# Recognition of a DUF7718 protein by a nanobody

The surface covered by the nanobody in this study lay on a DUF7718 domain-containing protein from Halobacteria. It comprised several strands, the loops beside them and one face of a helix, with acidic side chains scattered among aromatic and aliphatic ones.

Target sequence: MAKLYSRLLGHYDGQPYFISVSVSPNINTVEDFSVAVHYNDPNTEREVQIARIDTAHETVHFDRLYKRNQPKDTNVDFSVWDAEQHLEENWRQYASTYAENHAD

Starting nanobody: EVQLVESGGGLVKPGGSLRLSCAASGFTFSANPMAWFRQAPGKEREFVSAIRKNGRTNYVDSVKGRFTISRDNAKNSLYLQMNSLRAEDTAVYYCAAGLQTARKYGFTFYWGQGTLVTVSS

Predicted starting complex, target first:
């Protein structure tokens, strides 16, 4: 996938959180997309995604990675713009839930 | 036929201001989100700002507080007010619309021709 953009959403518990939009095959023609909320773990230096809305198996999925069992909502009727807006509006709540589920 | 025509670019000194305009036609302007992207020489095209159907706006961090996106649905026009310009803002600025194709979640970005903004002493 090619990155359309990435930007800072804000900080939660001292950590910066980002939203990234990626598209395929390229930025001029989009057949598939992925929109993810993530932060960089300072201890492991790895990107951690906490929520993702993407295309897979010819449907749109919302992967709730912030929950312990990481359930998926399949066949969601989101455009890439709906996905970006939804995650921007809710990322703090998802970050809070992720922190609670991974505090141990 | 979708058309996006940018205007308002030019040469400006650091600290100066410019207002970019984008005249849109060939689609229902008020029903679609609109965006500005920019591309500096030798760099990839990057997001600058978007404005949604409901008026909600987003900005890349480097332009927050300096740039203001707006739209006028009656004139099918998108605007970018750029204040406190810096040398790193030098780029070709593109008006963009992502319109859905016949595929359920596929879309094609339609781009204007771009308008050059040069920030130099």
């Amino acid at each position: 996938m090619a990155k359309l953009y990435s930007r800072l959403l804000g900080h939660y518990d001292g950590q910066p959180y980002f939203i990234s939009v990626s598209v395929s095959p390229n930025i001029n023609t989009v057949e598939d997309f992925s929109v993810a909320v993530h932060y960089n773990d300072p201890n492991t230096e790895r990107e951690v995604q906490i929520a993702r809305i993407d295309t897979a198996h010819e449907t749109v999925h919302f992967d709730r990675l912030y929950k312990r069992n990481q359930p998926k909502d399949t066949n969601v009727d989101f455009s890439v713009w709906d996905a970006e807006q939804h995650l921007e509006e809710n990322w703090r709540q998802y970050a809070s839930t992720y922190a609670e589920n991974h505090a141990d | 036929e979708v058309q996006l025509v940018e205007s308002g670019g030019g040469l400006v000194k650091p600290g100066g201001s410019l207002r970019l305009s984008c005249a849109a036609s060939g689609f229902t302007f008020s029903a679609n989100p609109m965006a500005w992207f920019r591309q500096a020489p030798g760099k990839e095209r990057e997001f600058v700002s978007a404005i949604r159907k409901n008026g909600r706006t987003n900005y890349v961090d480097s332009v927050k507080g300096r740039f203001t996106i707006s739209r006028d649905n009656a004139k099918n026009s998108l605007y970018l007010q750029m204040n406190s310009l810096r040398a790193e803002d030098t780029a070709v600025y593109y008006c963009a619309a992502g319109l859905q194709t016949a595929r359920k979640y596929g879309f094609t970005f339609y781009w204007g021709q771009g308008t050059l903004v040069t920030v130099s002493s």

All structures and outcomes were computed, and none was confirmed by experiment. Each mutant was compared with its parent, the best design up to that point. Mutations always refer to the binder, whose residues are numbered sequentially rather than by an antibody scheme.

## R56F+Y105W

The first mutant replaced an arginine in CDR2 with phenylalanine and a tyrosine in CDR3 with tryptophan. The starting nanobody had no reliable pose, so neither original residue had assignable contacts. With R56F+Y105W, predicted binding improved, and the mutant became the parent.

F56 rested against target E88. W105 lay among target F33, T55, E58, T59 and V60 and hydrogen-bonded to the backbone of E31. Burial of either ring could have helped to settle the complex.

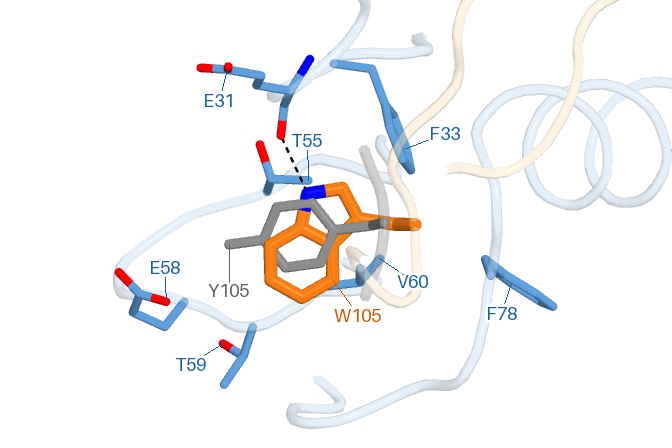
Y105W is shown beside target E31, F33, T55 and V60, with the old side chain gray, the new one orange and target residues blue. Dashes in these pictures mark polar contacts in a single prediction; the text goes by what most predictions agree on, which may be fewer bonds.

## N58P+W105Y

N58 in CDR2, which touched target R7, became proline, while W105 reverted to tyrosine in the pocket around target F33 and V60. This mutant showed enhanced binding in the prediction and was carried forward.

P58 still touched target R7. Y105 kept the pocket contacts, exchanging the hydrogen bond to target E31 for one to D77. Binder R52 also escaped the like charge of target R7 and bonded to Y5. Proline may have steadied CDR2, and tryptophan was evidently unnecessary for a defined pose.

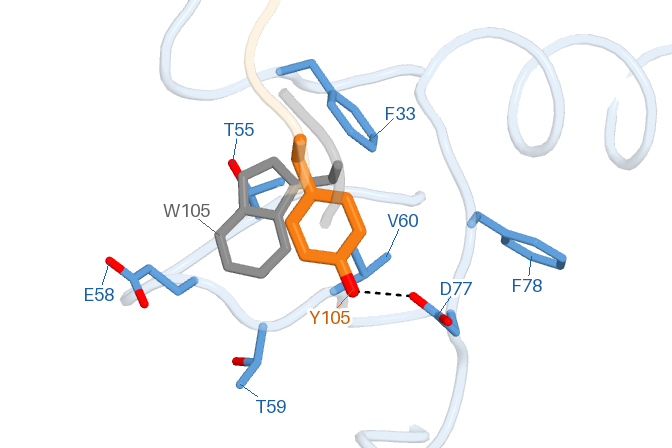
W105Y is shown among target F33, T55, V60 and D77.

## R52K+F56H

In CDR2, R52 hydrogen-bonded to target Y5, lay against W81 and formed a salt bridge with E84, while F56 covered target Q85 and E88. Once lysine and histidine replaced them, predicted affinity was far lower, and the parent was retained.

K52 paired with target E84 and E88 but approached the positive R7. H56 made no lasting contact, and binder F107 left target W81. The salt bridges apparently could not repay the lost packing.

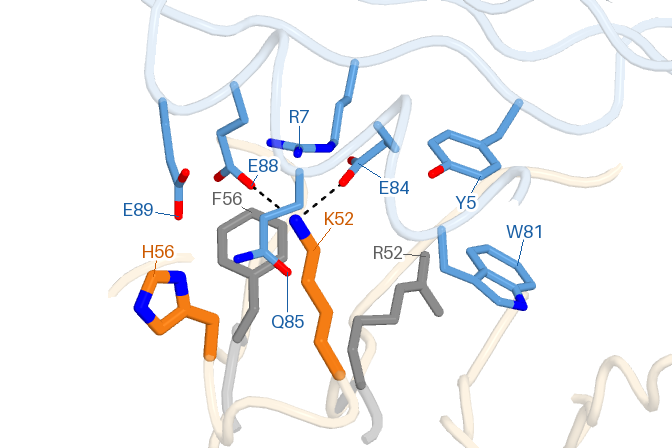
R52K+F56H is shown with target Y5, R7, W81, E84 and E88.

## Y105R+F109G

Two CDR3 rings gave way to arginine and glycine. Y105 had filled the pocket at target F33, and F109 had touched target L4, N28 and W81 while pairing its backbone with that of N28. The mutant was predicted to be much looser than the parent and was discarded.

It could not be placed reliably on the target. Removing two aromatic anchors was a plausible cause, perhaps aggravated by the flexibility of glycine.

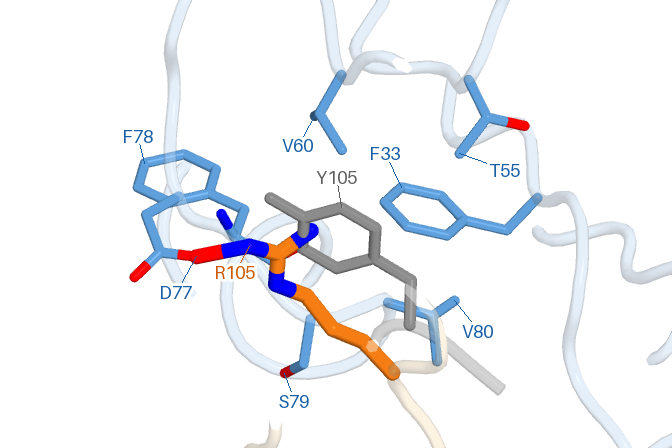
Y105R is shown with target F33, T55, V60 and D77.

## K104F+Y105F

Adjacent CDR3 residues both became phenylalanine. K104 had only grazed target D77, whereas Y105 hydrogen-bonded to it. With K104F+Y105F, modelled binding weakened, and the parent stood.

F105 still occupied the pocket but had no hydroxyl to offer, and F104 merely brushed target E58. Losing either the hydrogen bond or a positive charge beside this acidic surface could account for the decline.

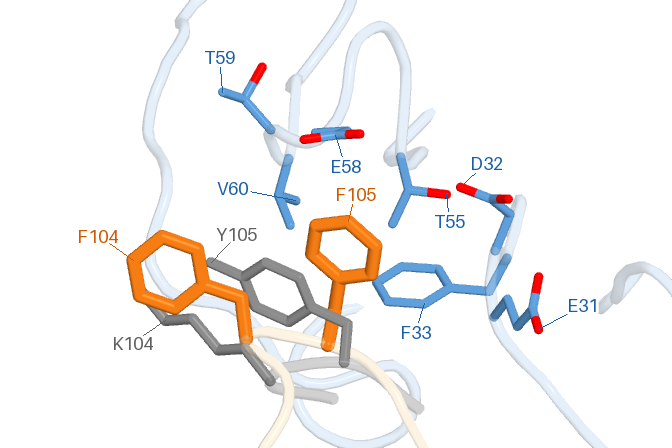
K104F+Y105F is shown with target E31, F33, E58 and V60.

## K104H+F109D

Histidine replaced K104, at the fringe of target D77, and aspartate replaced F109, which lay against target L4, N28 and W81. The mutant's computed binding was greatly diminished, and neither mutation was kept.

No dependable pose emerged. Aspartate seemed the likelier cause, since a carboxylate is costly to bury beside leucine and tryptophan, but its effect was not isolated.

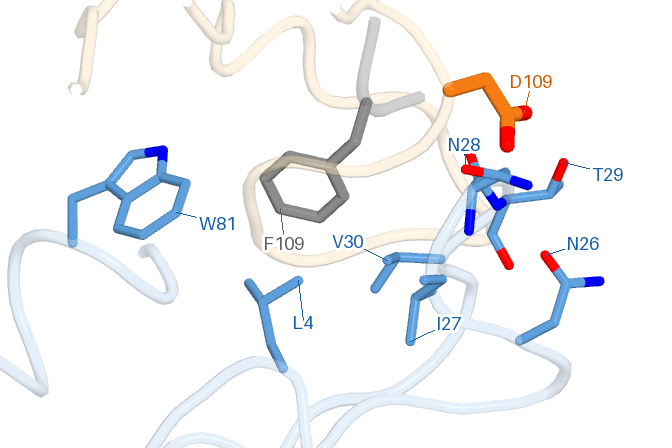
F109D is shown laid onto the earlier design's pose, near target L4, N28 and W81.

## F56H+Y105L

F56, on target Q85 and E88, became histidine, and Y105, in the pocket at target F33, became leucine. Once both were in the sequence, expected affinity was far lower, so the parent remained.

H56 shifted to target E89. L105 retained target E58, T59 and V60 but lost F33, T55 and the bond to D77, suggesting that leucine was too short for the pocket. Binder R52 also let go of target Y5 and W81.

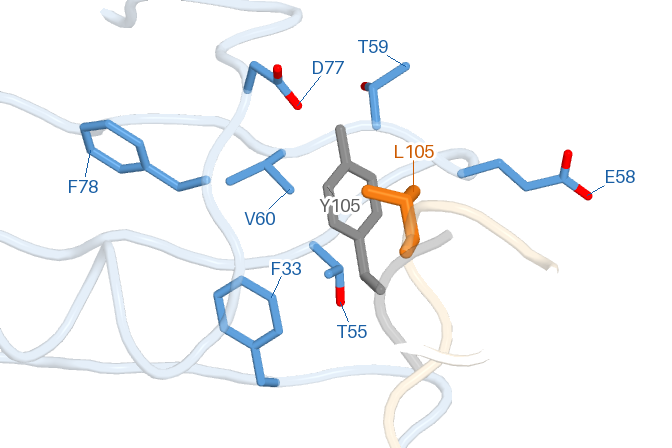
Y105L is shown among target F33, T55, E58, T59 and V60.

## G98A+G106M

Two CDR3 glycines acquired side chains, becoming alanine and methionine. G98 had made no persistent contact, and G106 had only skimmed target V30 and E31. The mutant was predicted to bind more tightly than the parent and took its place.

A98 met target W81, and M106 lay along target E31. Nearby, binder R103 formed a salt bridge with target E58, and binder K104 bonded to the backbone of target D77. The pair probably filled gaps and restrained the loop, although their shares could not be separated.

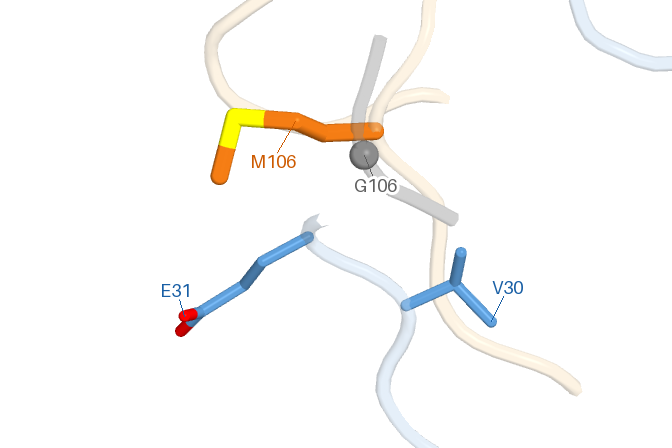
G106M is shown beside target V30 and E31.

## N54Q+P58K

In CDR2, N54, which hydrogen-bonded to target Q85, was lengthened to glutamine, and P58, against target R7, became lysine. With N54Q+P58K, predicted binding weakened sharply, and the mutant was set aside.

Its position on the target was uncertain. Lysine may have been repelled by target R7, and the extra methylene of glutamine may have spoiled the hydrogen-bond geometry.

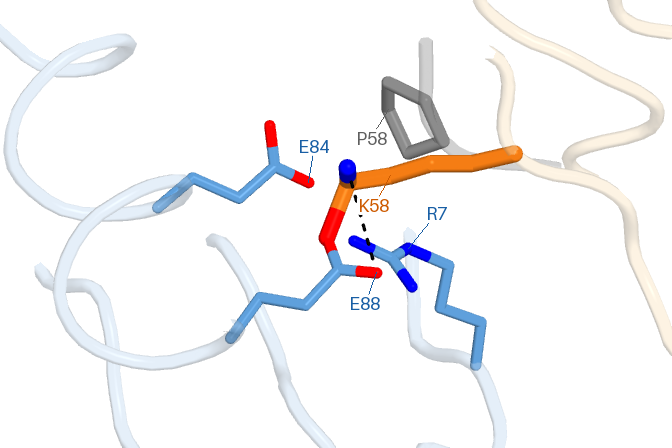
P58K is shown with target R7, E84 and E88.

## F56Q+T108S

Glutamine replaced F56, which spanned target E84, Q85 and E88, and serine replaced T108 in CDR3, which scarcely reached target N28. This mutant had severely diminished binding in the model and was dropped.

No convincing pose remained. Because T108 had made so little contact, the loss of a flat ring against the target helix was the more plausible explanation.

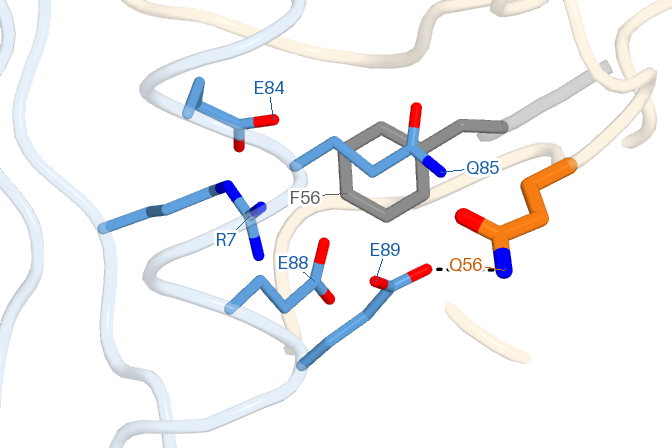
F56Q is shown with target E84, Q85 and E88.

## P58Q+K104H+Y105K+F107I

Four interface residues changed together. P58 had touched target R7, K104 had formed salt bridges with target D77 and D82, and Y105 had filled its pocket. F107 in CDR3 had nestled among target V30, V80 and W81, with a backbone bond to V30. Once all four mutations were present, computed affinity was far lower, and the parent was kept.

The complex lost its defined arrangement. Removing two rings and the salt bridges probably cost too much, but no single mutation could be blamed.

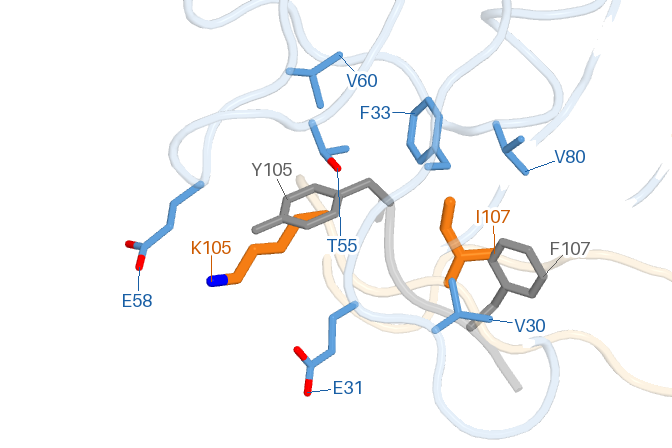
Y105K+F107I is shown with target V30, F33, V60 and V80.

## P58Y+F109H

P58, beside target R7, became tyrosine, and F109, against target L4, N28 and W81, became histidine. The prediction made this mutant much looser than the parent, and it went no further.

Y58 gained target Y5, W81 and E84, but binder R52 and N54 lost their respective hydrogen bonds to target Y5 and Q85. H109 kept its backbone pairing while leaving target L4 and W81 for I27. The new contacts apparently displaced more useful ones.

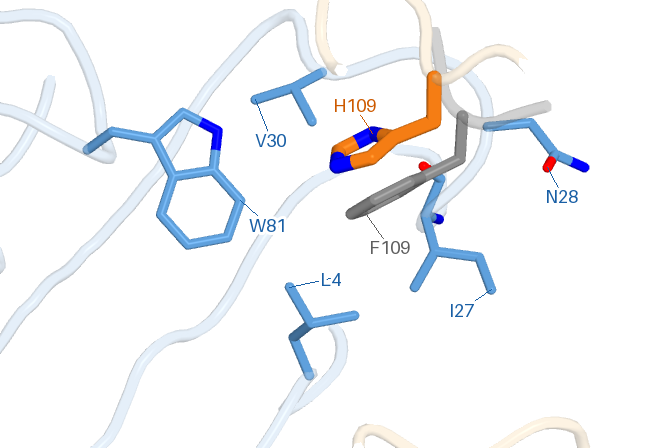
F109H is shown with target L4, I27, N28 and W81.

## R52H+F56R+M106G+F109I

This mutant moved an arginine within CDR2 and trimmed two CDR3 side chains. R52 had engaged target Y5, W81 and E84, F56 the target helix, M106 target E31, and F109 target L4, N28 and W81. With all four mutations, predicted binding held roughly steady, and the parent was not replaced.

H52 stayed on target W81, while R56 formed salt bridges with target E84 and E88, despite lying near R7. I109 kept target L4 and the backbone pairing, and G106 made little contact. The relocated charge may have offset the losses.

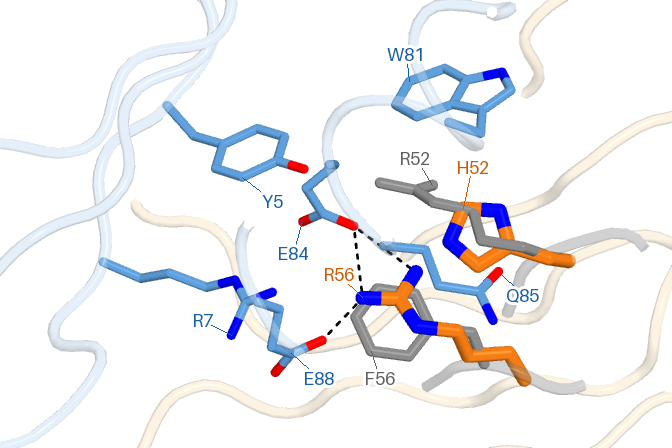
R52H+F56R is shown with target R7, W81, E84 and E88.

## F56R+F109I

Two of those mutations were then made without the others, removing the rings that lay on target E84, Q85 and E88 and on target L4, N28 and W81. The mutant's modelled binding was diminished, and it was not kept.

R56 now touched target Q85 and paired with E89, while I109 contacted target L4, N28 and V30. Binder P33 lost target W81. Comparison with the preceding mutant suggested that R56 fitted better when binder R52 was not competing for the same acidic patch, although position 106 also differed.

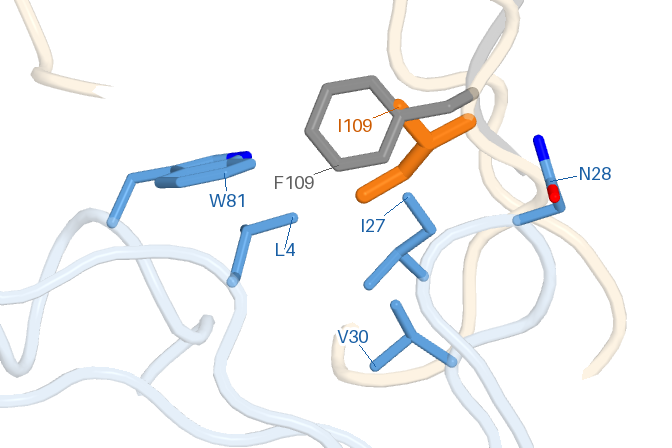
F109I is shown with target L4, N28, V30 and W81.

## P33L+R52L+K104P+F109M

P33 in CDR1, R52 and F109 all touched target W81. R52 also paired with target E84, and K104 with target D77 and D82. Once these four nonpolar replacements were in place, predicted affinity was lower, and the parent stood.

Both leucines retained target W81, but M109 and binder A98 lost it, and P104 only brushed target D77 and S79. The missing salt bridges and thinner packing probably both contributed.

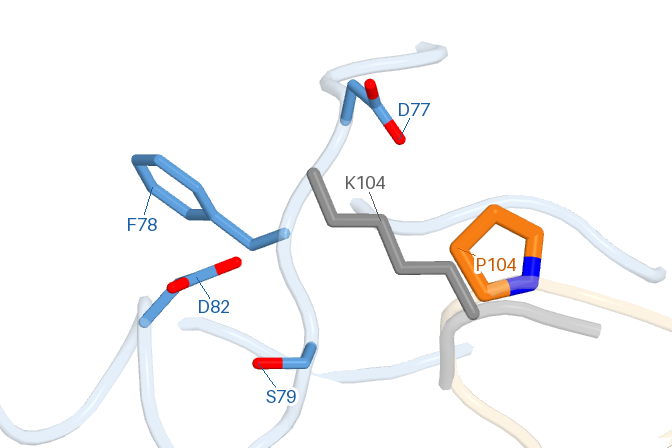
K104P is shown with target D77, F78, S79 and D82.

## R103K+F109I

In CDR3, lysine replaced R103, which held target E58 through a salt bridge and a bond to its backbone. Isoleucine again replaced F109 beside target L4, N28 and W81. The mutant was computed to be tighter than the parent and succeeded it.

K103 had no stable partner. I109 fitted against target L4, I27 and V30, retaining the backbone bond, and binder framework residues F37, F47 and W111 gained target Y5, R7 and L4, respectively. Better seating of the framework may have outweighed the lost salt bridge.

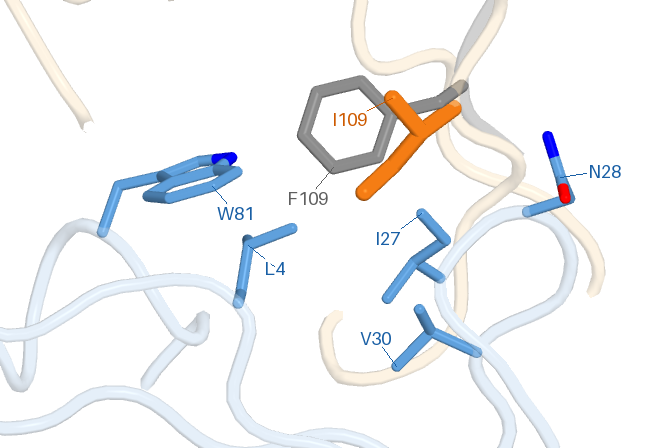
F109I is shown among target L4, I27, N28 and V30.

## A31D+T57A+F107Y+I109F

A31 in CDR1 and T57 in CDR2, neither in steady contact, became aspartate and alanine. F107 gained a hydroxyl beside target V30, V80 and W81, and I109, on target L4, I27 and V30, reverted to phenylalanine. With these mutations, predicted binding improved, and all four were carried forward.

Y107 kept the same partners, and F109 regained target W81. Binder R52 gave up target Y5 for a salt bridge with D82 and a hydrogen bond to Q85. That rearrangement may have helped, but the contacts did not reveal which mutation was responsible.

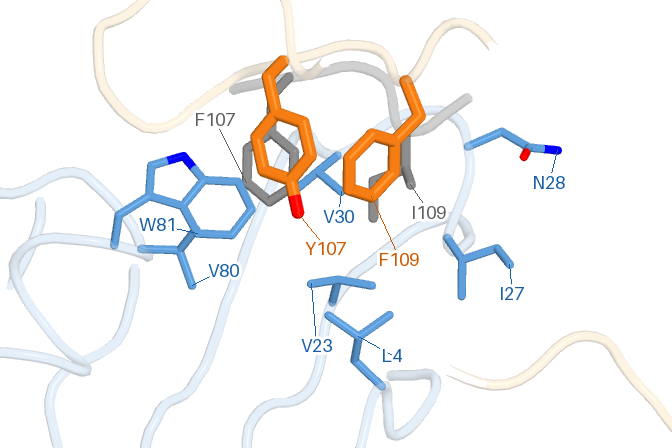
F107Y+I109F is shown with target L4, N28, V30, V80 and W81.

## P58N+Y107F

Two positions returned to their starting residues. P58 had touched target R7 and E84, and Y107 target V30, V80 and W81. This mutant showed diminished binding in the prediction and was discarded.

F107 preserved the tyrosine's contacts, and N58 hydrogen-bonded to target E84. Binder R52 swung back to target E84, abandoning D82 and Q85. The rigidity of proline, the tyrosine hydroxyl or both may have supported the parent's arrangement.

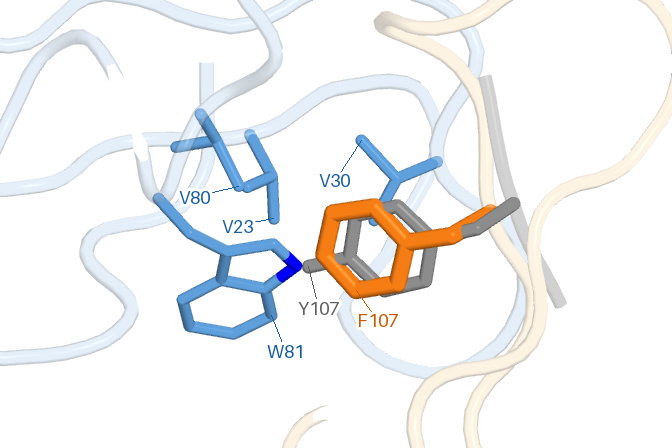
Y107F is shown with target V23, V30, V80 and W81.

## R52V+K104H

Valine replaced R52, which engaged target W81, D82 and Q85. Histidine replaced K104, which lay along target D77 to S79 and formed salt bridges with D77 and D82. Once both were in the sequence, expected affinity was essentially unchanged, and the parent was retained.

V52 still touched target W81, and H104 hydrogen-bonded to target D77 and the backbone of F78. The lost salt bridges may have been worth little in net terms, as is common for ion pairs that compete with water.

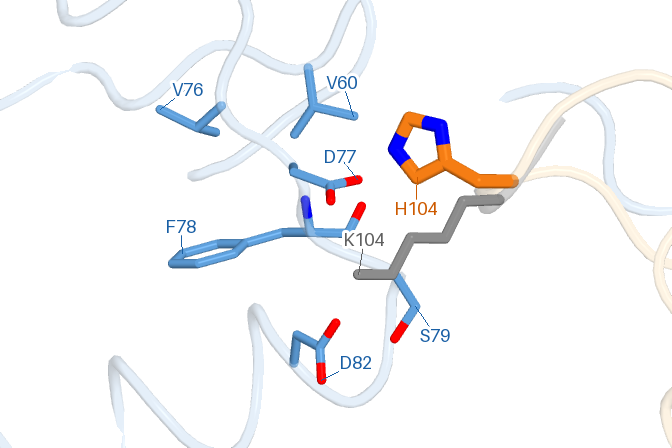
K104H is shown with target D77, F78, S79 and D82.

## The resulting design and its interface

The best design overall was the mutant formed by A31D+T57A+F107Y+I109F. Relative to the start it carried A31D+R56F+T57A+N58P+G98A+R103K+G106M+F107Y, and it was predicted to bind far better, through a confidently modelled interface.

Final nanobody: EVQLVESGGGLVKPGGSLRLSCAASGFTFSDNPMAWFRQAPGKEREFVSAIRKNGFAPYVDSVKGRFTISRDNAKNSLYLQMNSLRAEDTAVYYCAAALQTAKKYMYTFYWGQGTLVTVSS

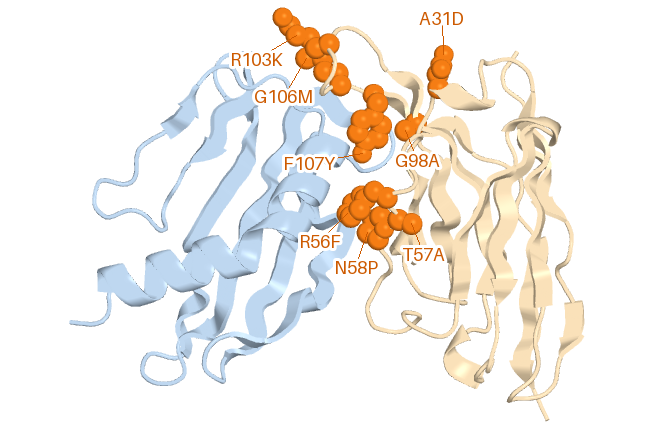
The whole final complex is shown with the target pale blue, the binder pale orange and side chains that differ from the start as orange spheres.

The predictions favored a CDR3 that paired its backbone with target V30 and N28, through binder positions 107 and 109, and surrounded those bonds with large, mostly nonpolar side chains. The best arrangement placed Y105 in the pocket at target F33 and V60, Y107 against target V80 and W81, and phenylalanine at 109, where isoleucine also served in some backgrounds. Alanine at 98 and methionine at 106 were favored as a pair over glycines. Target W81 was the hub, gathering binder positions 33, 52, 98, 107 and 109.

In CDR2, the predictions favored phenylalanine at 56 across the target helix and proline at 58 beside target R7, with N54 bonded to target Q85. Positive charges at binder positions 52 and 104 suited the acidic surface but appeared replaceable when packing and hydrogen bonds survived.

Since mutations always came in groups, the warnings remain inferences. The predictions disfavored designs with histidine or glutamine at 56, long or bulky residues at 58, a nonaromatic residue at 105, or glycine, aspartate or histidine at 109. On this acidic target, they generally favored keeping a well-fitted ring over exchanging it for a complementary charge.